The target was the putative Se/S carrier protein-like domain-containing protein from Lachnospiraceae, possibly a single domain of it.

Target sequence: MADNGHDFITTFFSHYGAMRYKKKCDEYQIKAKLMPVPRNLSSSCGTCVGSDRLADNVLSDPSVTDEIEQIFALDEVEKNGKTQKEYQLIFPK

Starting antibody Fv, each chain numbered sequentially: VH: QVQLQQPGTELVNPGASLKMSCKTSGYTFTEQGIHWVKQTPGQGLEWIGAIFPNLDVGSYSQKFKGKATLTTDTSSSTAYMQLSSLTSEDSAVYYCARFHDYTLDYWGQGTSVTVSS VL: QIVLTQSPSSLAVSVGEKVTLSCKSSQSLLYSYYGKNLLAWYQQKSGRSPKLLLHWASTRASGVPDRFTGSGSGTDFTLTISSVKAEDLAVYYCQQSLDSPTTFGGGTKLEIK

The two are predicted to dock like this:
């Protein structure tokens, strides 16, 4: 089970995108961490941001959101009759 | 003059789905999130979730995952909420509201949903 | 999730009286980056949508009369109406936006004698 302790993983087209997103999260007190992209997820850039929520003020800023490649949410799924947590792609749809 | 317009009432059958609208005007739609709030008599206000129009991405309260689906249509500056598998417990007033500066500064007039028994 | 407890659940006062409404949070609402508390107050009149009164615990929204003041920090917050008017008949809700999910208090119903 790939549970990295974050409710959301955001991936980016460039390292600068990840850094900018992290900086914006810090400005709005969103608990966020720059980290390597987990092995079970694929990305154009090897750096992502793990966070505990999606921030309204951050996600409304095109200078930040234009760099976002993917957003994954940790959610409950049923596999083989068991409930477990997995990252689900929520952007792009 | 920021406005959020919602349909006033909806009467629906149990088990059906309902998609309700929140048409905005007076600001740039993609710059602010839209939050959805449920109000039942005597139960107060419950947050359902938020939609971020720039990416058309929703975030949901755990209670409403699987019940509510949030979407947007940027060309019409309209946010939508769909409620699935309706029961009498879904009878409520549903508000959309604009998020700005960590608060809900403008609210729609609410859609009163009655699920017939 | 953060629980907000409002008290009293209801009260009735005469026009001109001072009213104090309480909102207690299960954990601190201090947003350390700005040194301010992420608490809002809303007024809801019967048959109407909620209206923002205060945010950041004590900042009045545009058009809100001076008789409405907010105070408190951390876990204890207060909405004060210095001289109640008949038009203040409403339910008052507090809300925290520090942590997801955002949550509301149960409300305080203010009645005018």
């Amino acid at each position: 089970m790939a549970d990295n302790g974050h409710d959301f993983i955001t991936t980016f087209f460039s390292h600068y995108g990840a850094m900018r997103y992290k900086k914006k999260c810090d400005e709005y007190q969103i608990k966020a961490k720059l980290m390597p992209v987990p092995r079970n997820l694929s990305s154009s850039c090897g750096t992502c941001v793990g966070s505990d929520r999606l921030a309204d003020n951050v996600l409304s800023d095109p200078s930040v959101t234009d760099e976002i490649e993917q957003i994954f949410a940790l959610d409950e799924v049923e596999k083989n009759g068991k409930t477990q947590k997995e990252y689900q792609l929520i952007f792009p749809k | 003059q920021v406005q959020l317009q919602q349909p006033g009432t909806e009467l629906v059958n149990p088990g059906a789905s309902l998609k309700m609208s929140c048409k905005t005007s007076g600001y740039t739609f993609t710059e602010q999130g839209i939050h959805w709030v449920k109000q039942t008599p005597g139960q107060g206000l419950e947050w359902i979730g938020a939609i971020f129009p720039n990416l058309d991405v929703g975030s949901y309260s755990q209670k409403f995952k699987g019940k509510a689906t949030l979407t947007t249509d940027t060309s019409s500056s309209t946010a939508y909420m769909q409620l699935s598998s309706l029961t009498s417990e879904d009878s409520a007033v549903y508000y959309c509201a604009r998020f700005h500066d960590y608060t809900l500064d403008y609210w729609g007039q609410g859609t009163s949903v009655t699920v017939s028994s | 999730q953060i629980v907000l407890t409002q008290s009293p659940s209801s009260l009735a006062v005469s026009v001109g009286e001072k009213v104090t409404l309480s909102c207690k949070s299960s954990q601190s609402l201090l947003y350390s980056y700005y040194g301010k508390n992420l608490l809002a107050w809303y007024q809801q009149k019967s048959g109407r949508s909620p209206k923002l009164l205060l945010h950041w615990a004590s900042t009045r929204a545009s058009g809100v009369p001076d008789r409405f003041t907010g105070s408190g920090s951390g876990t204890d917050f207060t909405l004060t109406i210095s001289s109640v008017k008949a038009e203040d008949l409403a339910v008052y809700y507090c809300q925290q936006s520090l942590d997801s999910p955002t949550t509301f208090g149960g409300g305080t119903k203010l009645e005018i004698k």

All structures and binding effects here were predicted from computer models rather than measured.

## Variant 1: CDR-H1 and CDR-H2

The starting design served as the first reference, and received heavy-chain E31L + F52Y + N54T. E31 had hydrogen-bonded through its backbone to target S60, F52 had packed against target L54, D56 and L59, and N54 had hydrogen-bonded to target T65. In this variant, the predicted interaction with the target was weakened. No reliable pose emerged, so none of the three substitutions could be singled out.

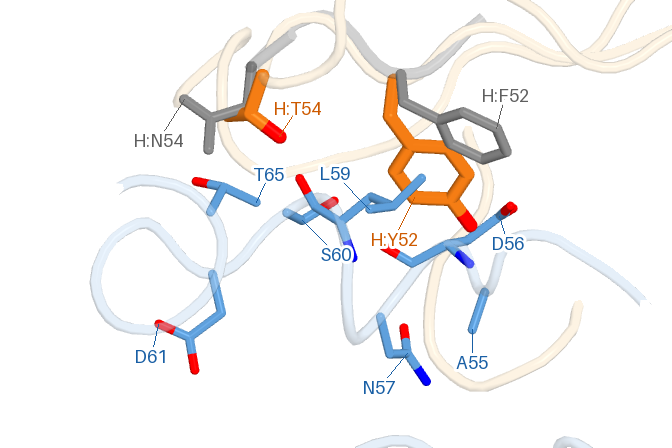
Heavy-chain N54T + F52Y on the reference pose near target D56, L59 and T65, with old side chains gray, new ones orange and target residues blue. Throughout, dashed lines are the polar contacts of just the one model drawn; the text counts only contacts that most of the models share.

## Variant 2: CDR-H1 and CDR-L3

Heavy-chain G33M + light-chain D99G replaced a glycine that grazed target S60 and an aspartate with no steady target contact. With both in place, predicted binding fell. The variant's placement was uncertain, but methionine may have crowded a space that suited glycine.

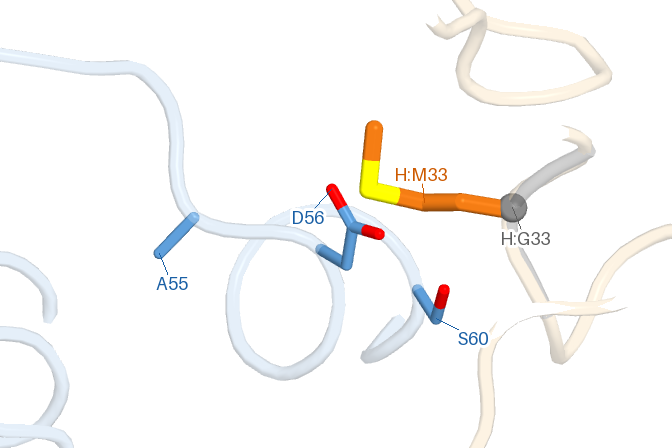
Heavy-chain G33M on the reference pose, beside target A55, D56 and S60.

## Variant 3: CDR-L1

Next came light-chain Y31E + S32Q + Y34L. Y31 had packed against target Y28 and Q29 and hydrogen-bonded to the backbone of target E27, Y28 and Q29. S32 had only brushed target Q29, and Y34 target E27 and Y28. The combination was likely a setback for modelled binding. No convincing complex resulted, perhaps because glutamate brought negative charge close to target E27.

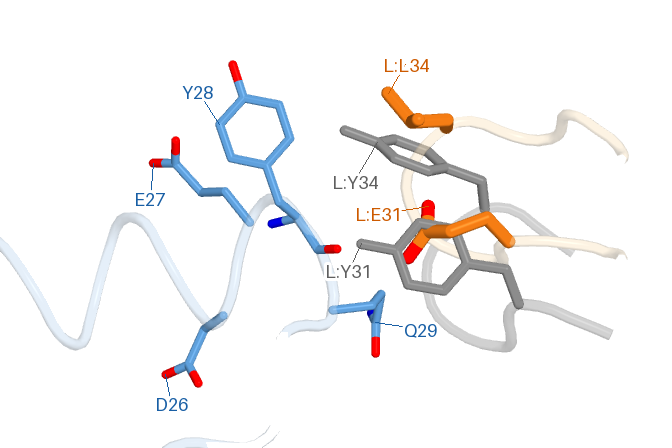
Light-chain Y31E + Y34L near target E27, Y28 and Q29.

## Variant 4: CDR-H3 and CDR-L1

Heavy-chain Y102D + light-chain Y34V removed two tyrosines. Y102 had packed against target Y28 and hydrogen-bonded to its backbone, while Y34 lay at the margin. Predicted binding went down. The geometry remained unresolved, though a short, charged aspartate would be a poor replacement for a ring lying against another ring.

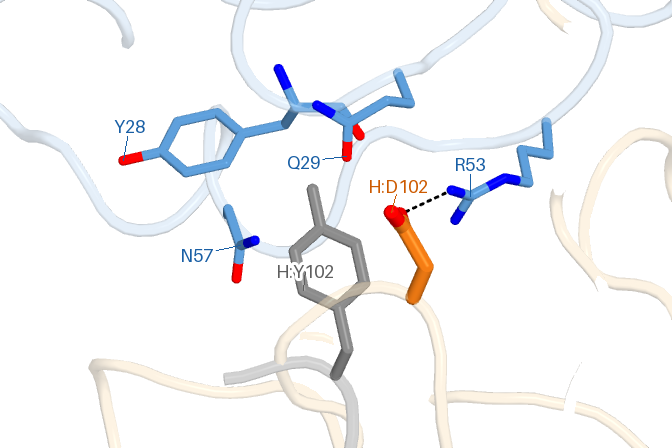
Heavy-chain Y102D with target Y28, Q29, R53 and N57.

## Variant 5: CDR-L1 and CDR-L3

Light-chain Y31F + Y34K + L98I altered the tyrosine against target Y28 and Q29, the marginal Y34, and a leucine that skimmed target Q29 and R53. The set was evaluated for its effect on binding, and the prediction was unfavorable. Without a trustworthy pose, the lost hydroxyl, the added charge and the altered branching could not be told apart.

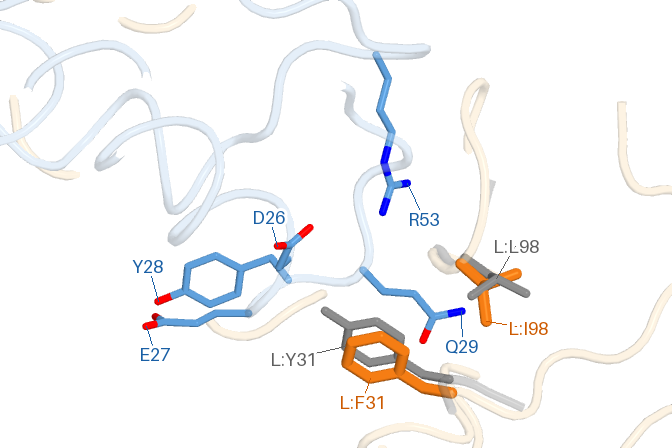
Light-chain Y31F + L98I on the reference pose, near target Y28, Q29 and R53.

## Variant 6: CDR-H1 and CDR-H3

Heavy-chain E31D + D101F changed the backbone partner of target S60 and an aspartate in slight contact with target N57. For this variant, the expected strength of binding shrank. It could not be placed with confidence. Since E31D kept the charge, the bulky phenylalanine was the more natural suspect, though it was not tested alone.

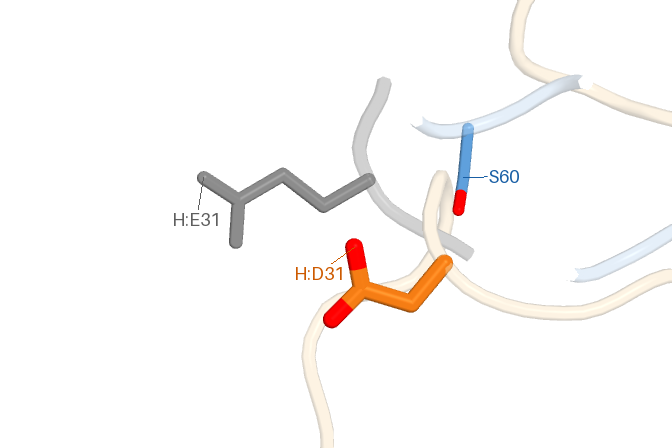
Heavy-chain E31D beside target S60.

## Variant 7: CDR-H3 and CDR-L3

Heavy-chain D101R + light-chain S97Y enlarged residues that had only grazed target N57 and R53, respectively. The modelled interaction with the target was weakened, and no dependable pose was found. A residue with little target contact can still shape its loop, so the extra bulk or reversed charge may have acted indirectly.

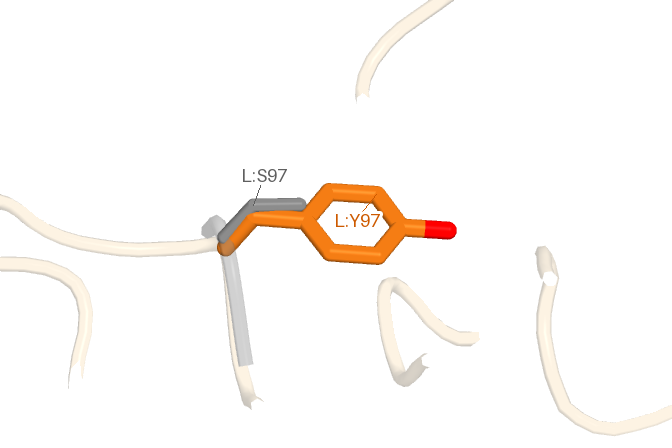
Light-chain S97Y on the reference pose, with no target residue close enough to draw.

## Variant 8: CDR-H1 and CDR-L1

Heavy-chain G33E + light-chain L30A replaced light contacts with target S60 and Q29, respectively. With the pair in place, computed binding fell, and the pose was doubtful. Both variants that gave heavy-chain G33 a side chain had now lost ground, suggesting limited room, although each carried a second substitution.

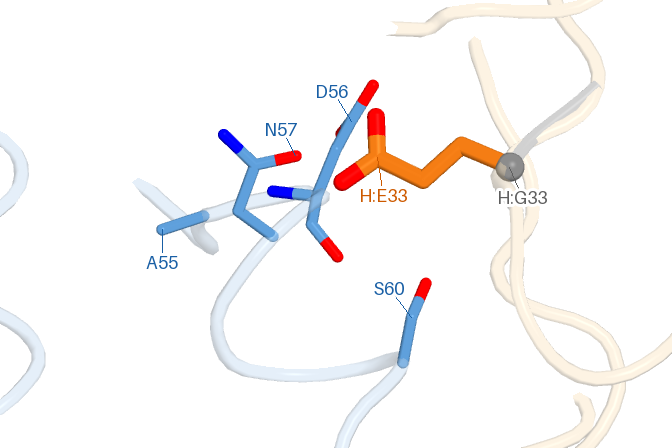
Heavy-chain G33E on the reference pose, near target D56, N57 and S60.

## Variant 9: CDR-H1, CDR-H2 and CDR-L1

Heavy-chain T30A + L55V came with light-chain Y31A. T30 had brushed target S60, L55 had packed against target T65 and F91, and Y31 against target Y28 and Q29. The trio was likely a setback for predicted binding. No clear arrangement emerged, but smaller side chains plausibly left both packing sites underfilled.

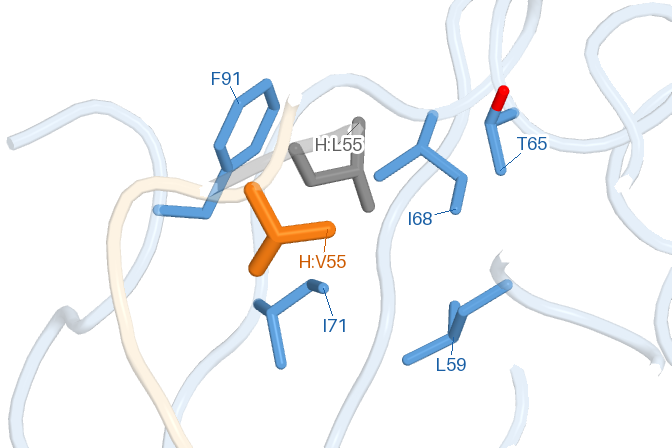
Heavy-chain L55V on the reference pose, near target T65, I68, I71 and F91.

## Variant 10: CDR-H1, CDR-H3 and CDR-L1

Heavy-chain Q32K + F99W accompanied light-chain Y31D. Q32 had skimmed target S60, F99 had rested against target D56, and Y31 had covered target Y28 and Q29. Modelled binding went down, with the placement uncertain. As in variant 3, an acid near target E27 may have been unwelcome, though the heavy-chain substitutions could also have contributed.

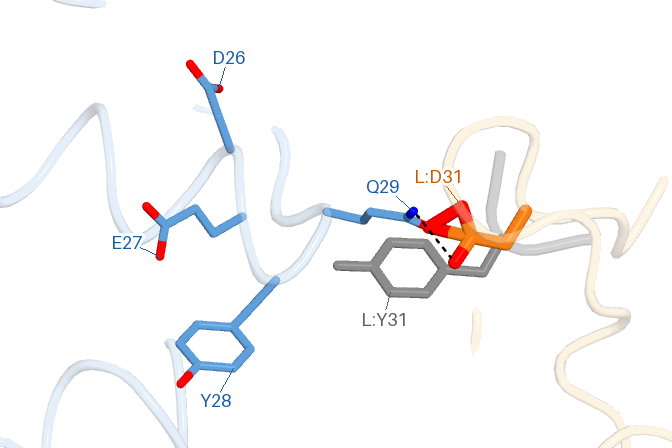
Light-chain Y31D with target D26, E27, Y28 and Q29.

## Variant 11: CDR-H2

Heavy-chain F52Y + G58R changed the ring against target L54, D56 and L59, and a glycine with no steady target contact. The predicted effect on binding was unfavorable, and no credible pose was obtained. Glycine permits backbone angles that arginine disfavors, so G58R may have distorted the loop.

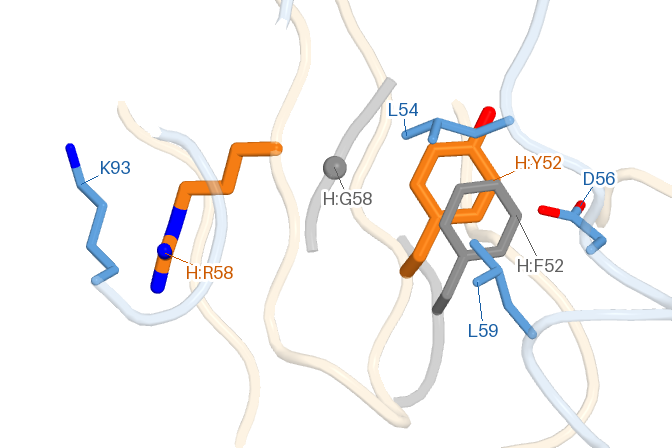
Heavy-chain F52Y + G58R near target L54, D56, L59 and K93.

## Variant 12: CDR-H2 and CDR-H3

Heavy-chain F52M + N54S + F99I replaced both phenylalanines against target D56 and the hydrogen-bond partner of target T65. The computed strength of binding shrank. The complex was too uncertain to read, but losing two flat rings may have spoiled the fit around target D56.

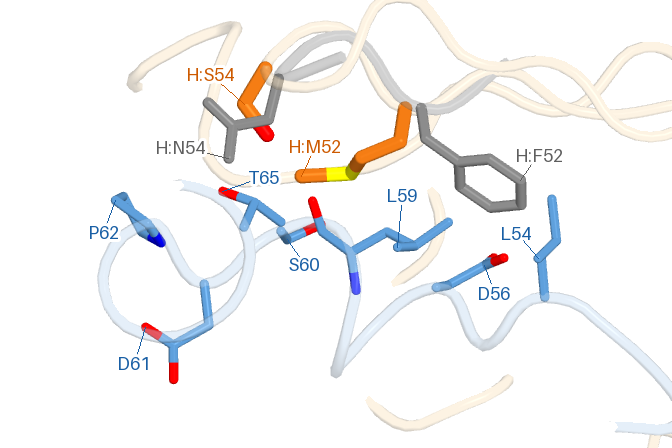
Heavy-chain F52M + N54S on the reference pose, near target D56, L59 and T65.

## Variant 13: CDR-H2 and CDR-L1

Heavy-chain N54R + light-chain Y31L replaced the asparagine bonded to target T65 and the tyrosine that had packed against target Y28 and Q29 and bonded to the backbone there. In this variant, the predicted interaction was strengthened, and it became the reference.

R54 packed against target P62 and T65, while L31 kept the packing on target Y28 and Q29 without the hydrogen bonds. Light-chain L30 gained a backbone hydrogen bond to target Q29, light-chain Y34 packed against target Y28, and heavy-chain Y102 against target N57. Heavy-chain E31 lost its bond to target S60. Arginine's reach and leucine's compact nonpolar surface may have improved the fit, but their shares could not be separated. The tyrosine's hydrogen bonds were apparently dispensable in this combination.

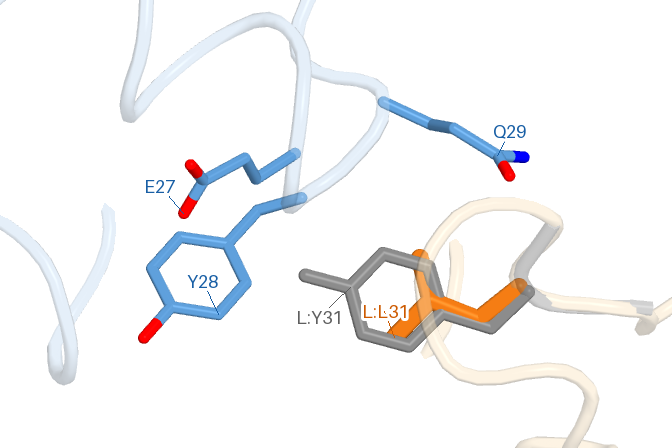
Light-chain Y31L near target E27, Y28 and Q29, with the old binder laid onto the new pose.

## Variant 14: CDR-H1, CDR-H2 and CDR-L1

Heavy-chain Q32H + F52Y and light-chain L30F were added to variant 13. There, Q32 had no steady target contact, F52 packed against target L54, A55, D56 and L59, and L30 made its backbone bond to target Q29. With all three in place, predicted binding rose sharply, and this variant became the reference.

Y52 hydrogen-bonded to target D56 and packed against target D56 and L59, whereas H32 and F30 only grazed target S60 and Q29, respectively. Heavy-chain R54 gained packing on target S60 and a hydrogen bond to its backbone, and light-chain L38 met target Y28. Lost were heavy-chain H35's hydrogen bond to target D56, light-chain Y34's packing on target Y28, and a salt bridge from light-chain D99 to target R53.

Tyrosine plausibly suited this site by offering a hydroxyl to the carboxylate while keeping a ring against the leucine. Yet F52Y had also appeared in variants 1 and 11, so any benefit probably depended on its companions.

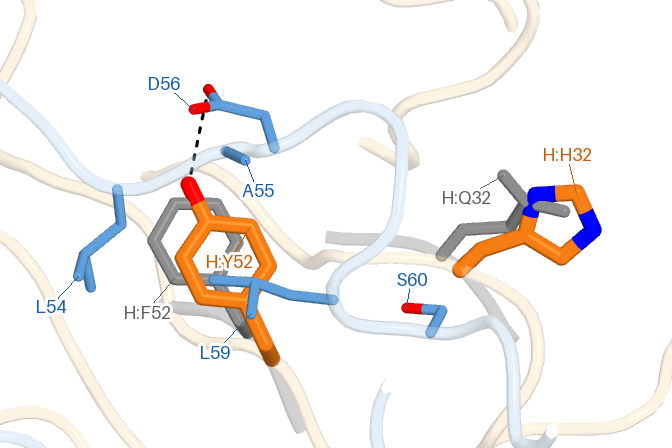
Heavy-chain F52Y + Q32H with target L54, D56, L59 and S60.

## Variant 15: CDR-H2, CDR-H3 and CDR-L3

Heavy-chain R54K + Y102R came with light-chain D99E. R54 had spanned target S60, P62 and T65, Y102 had packed against target Y28 and N57 and hydrogen-bonded to the latter, and D99 had brushed target R53. The set was likely a major setback for modelled binding, and gave no reliable pose. Lysine keeps arginine's charge but lacks its flat guanidinium group, and losing the Y102 ring may also have mattered.

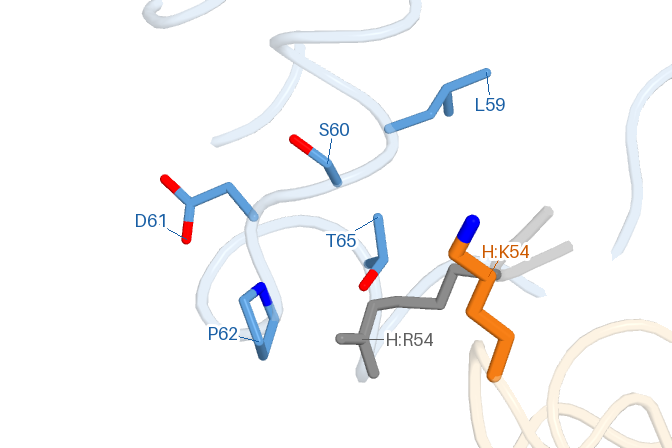
Heavy-chain R54K near target S60, P62 and T65.

## Variant 16: CDR-L1 and CDR-L3

Light-chain Y34R + S100G replaced a tyrosine that skimmed target E27 and a serine packed against target R53. Predicted binding went down steeply. R34 found no steady partner despite the nearby acid, and G100 only grazed target R53. Heavy-chain Y102 lost its contacts with target N57, and light-chain L38 those with target Y28, suggesting that the disturbance spread across the interface.

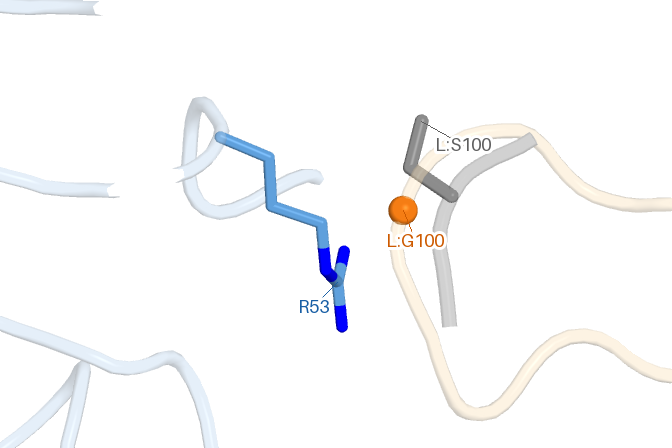
Light-chain S100G beside target R53.

## Variant 17: CDR-H2 and CDR-L1

Heavy-chain Y52W + light-chain L31G changed the tyrosine on target D56 and L59 and the leucine on target Y28 and Q29. The predicted effect on binding was strongly unfavorable.

W52 still hydrogen-bonded to target D56 and packed more widely, reaching target L54 and A55, but G31 only brushed target Q29. Heavy-chain H35 regained its bond to target D56, and light-chain Y33 and Y34 packed against target Q29 and Y28, respectively. However, heavy-chain R54 lost its packing on target S60, and heavy-chain Y102 let go of target N57. The gap left by leucine, displacement by tryptophan, or both may have outweighed the gains.

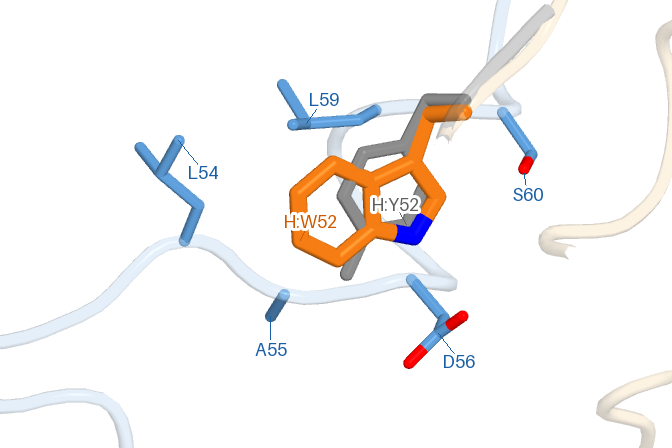
Heavy-chain Y52W with target L54, A55, D56 and L59.

## Variant 18: CDR-H2 and CDR-L3

Heavy-chain D56S + light-chain L98P replaced an aspartate that made a salt bridge and a backbone hydrogen bond with target K93, and a leucine whose backbone bonded to target R53. The expected strength of binding shrank greatly.

Neither new residue held a steady target contact. Light-chain Y34 gained packing on target Y28, but hydrogen bonds were lost from heavy-chain Y102 to target N57 and from the light-chain S97 backbone to target Y28. Serine lacks the charge to pair with lysine, and proline restricts the backbone, so either could have been responsible.

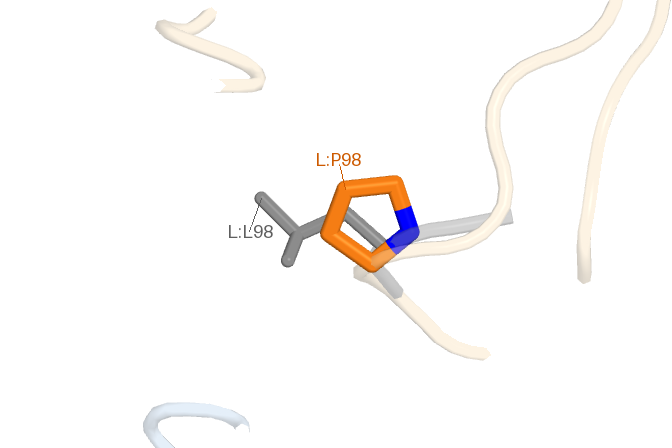
Light-chain L98P with the old binder laid onto the new pose and no target residue close enough to draw.

## What the predictions favor

The best design was variant 14, carrying heavy-chain Q32H + F52Y + N54R and light-chain L30F + Y31L. Its interface was modelled with confidence, and its predicted binding was far better than at the start.

Final sequence: VH: QVQLQQPGTELVNPGASLKMSCKTSGYTFTEHGIHWVKQTPGQGLEWIGAIYPRLDVGSYSQKFKGKATLTTDTSSSTAYMQLSSLTSEDSAVYYCARFHDYTLDYWGQGTSVTVSS VL: QIVLTQSPSSLAVSVGEKVTLSCKSSQSLFLSYYGKNLLAWYQQKSGRSPKLLLHWASTRASGVPDRFTGSGSGTDFTLTISSVKAEDLAVYYCQQSLDSPTTFGGGTKLEIK

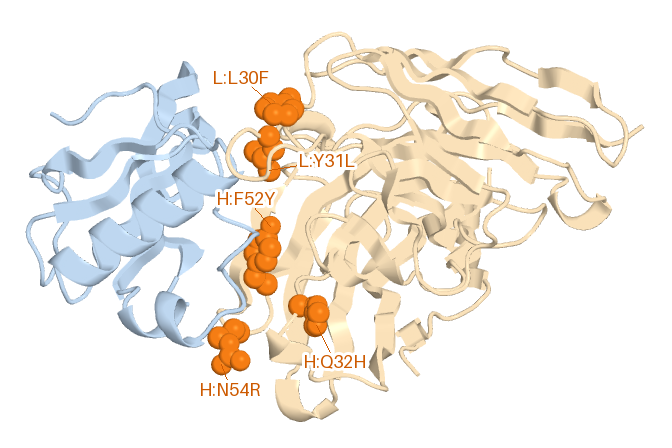
The final complex, with the target pale blue, the binder pale orange and side chains that differ from the start as orange spheres.

On the heavy chain, the predictions favored a hydrogen-bonding ring at 52 against target D56 and L59, and arginine at 54 along target S60, P62 and T65. They supported keeping nonpolar L55 and V57 against target F91, an acid at 56 for target K93, and tyrosine at 102 against target Y28 and N57.

On the light chain, they favored leucine at 31 against target Y28 and Q29. Around it, S32 hydrogen-bonded to target Q29, Y33 packed against target E27, and L38 and the S97 backbone engaged target Y28. The L98 backbone and S100 held target R53.

The predictions argued against acidic or tiny residues at light-chain 31, proline at light-chain 98, replacing heavy-chain G33, D101 or Y102, and removing the charge of heavy-chain D56. Because every variant combined substitutions, these preferences remained inferences about individual positions.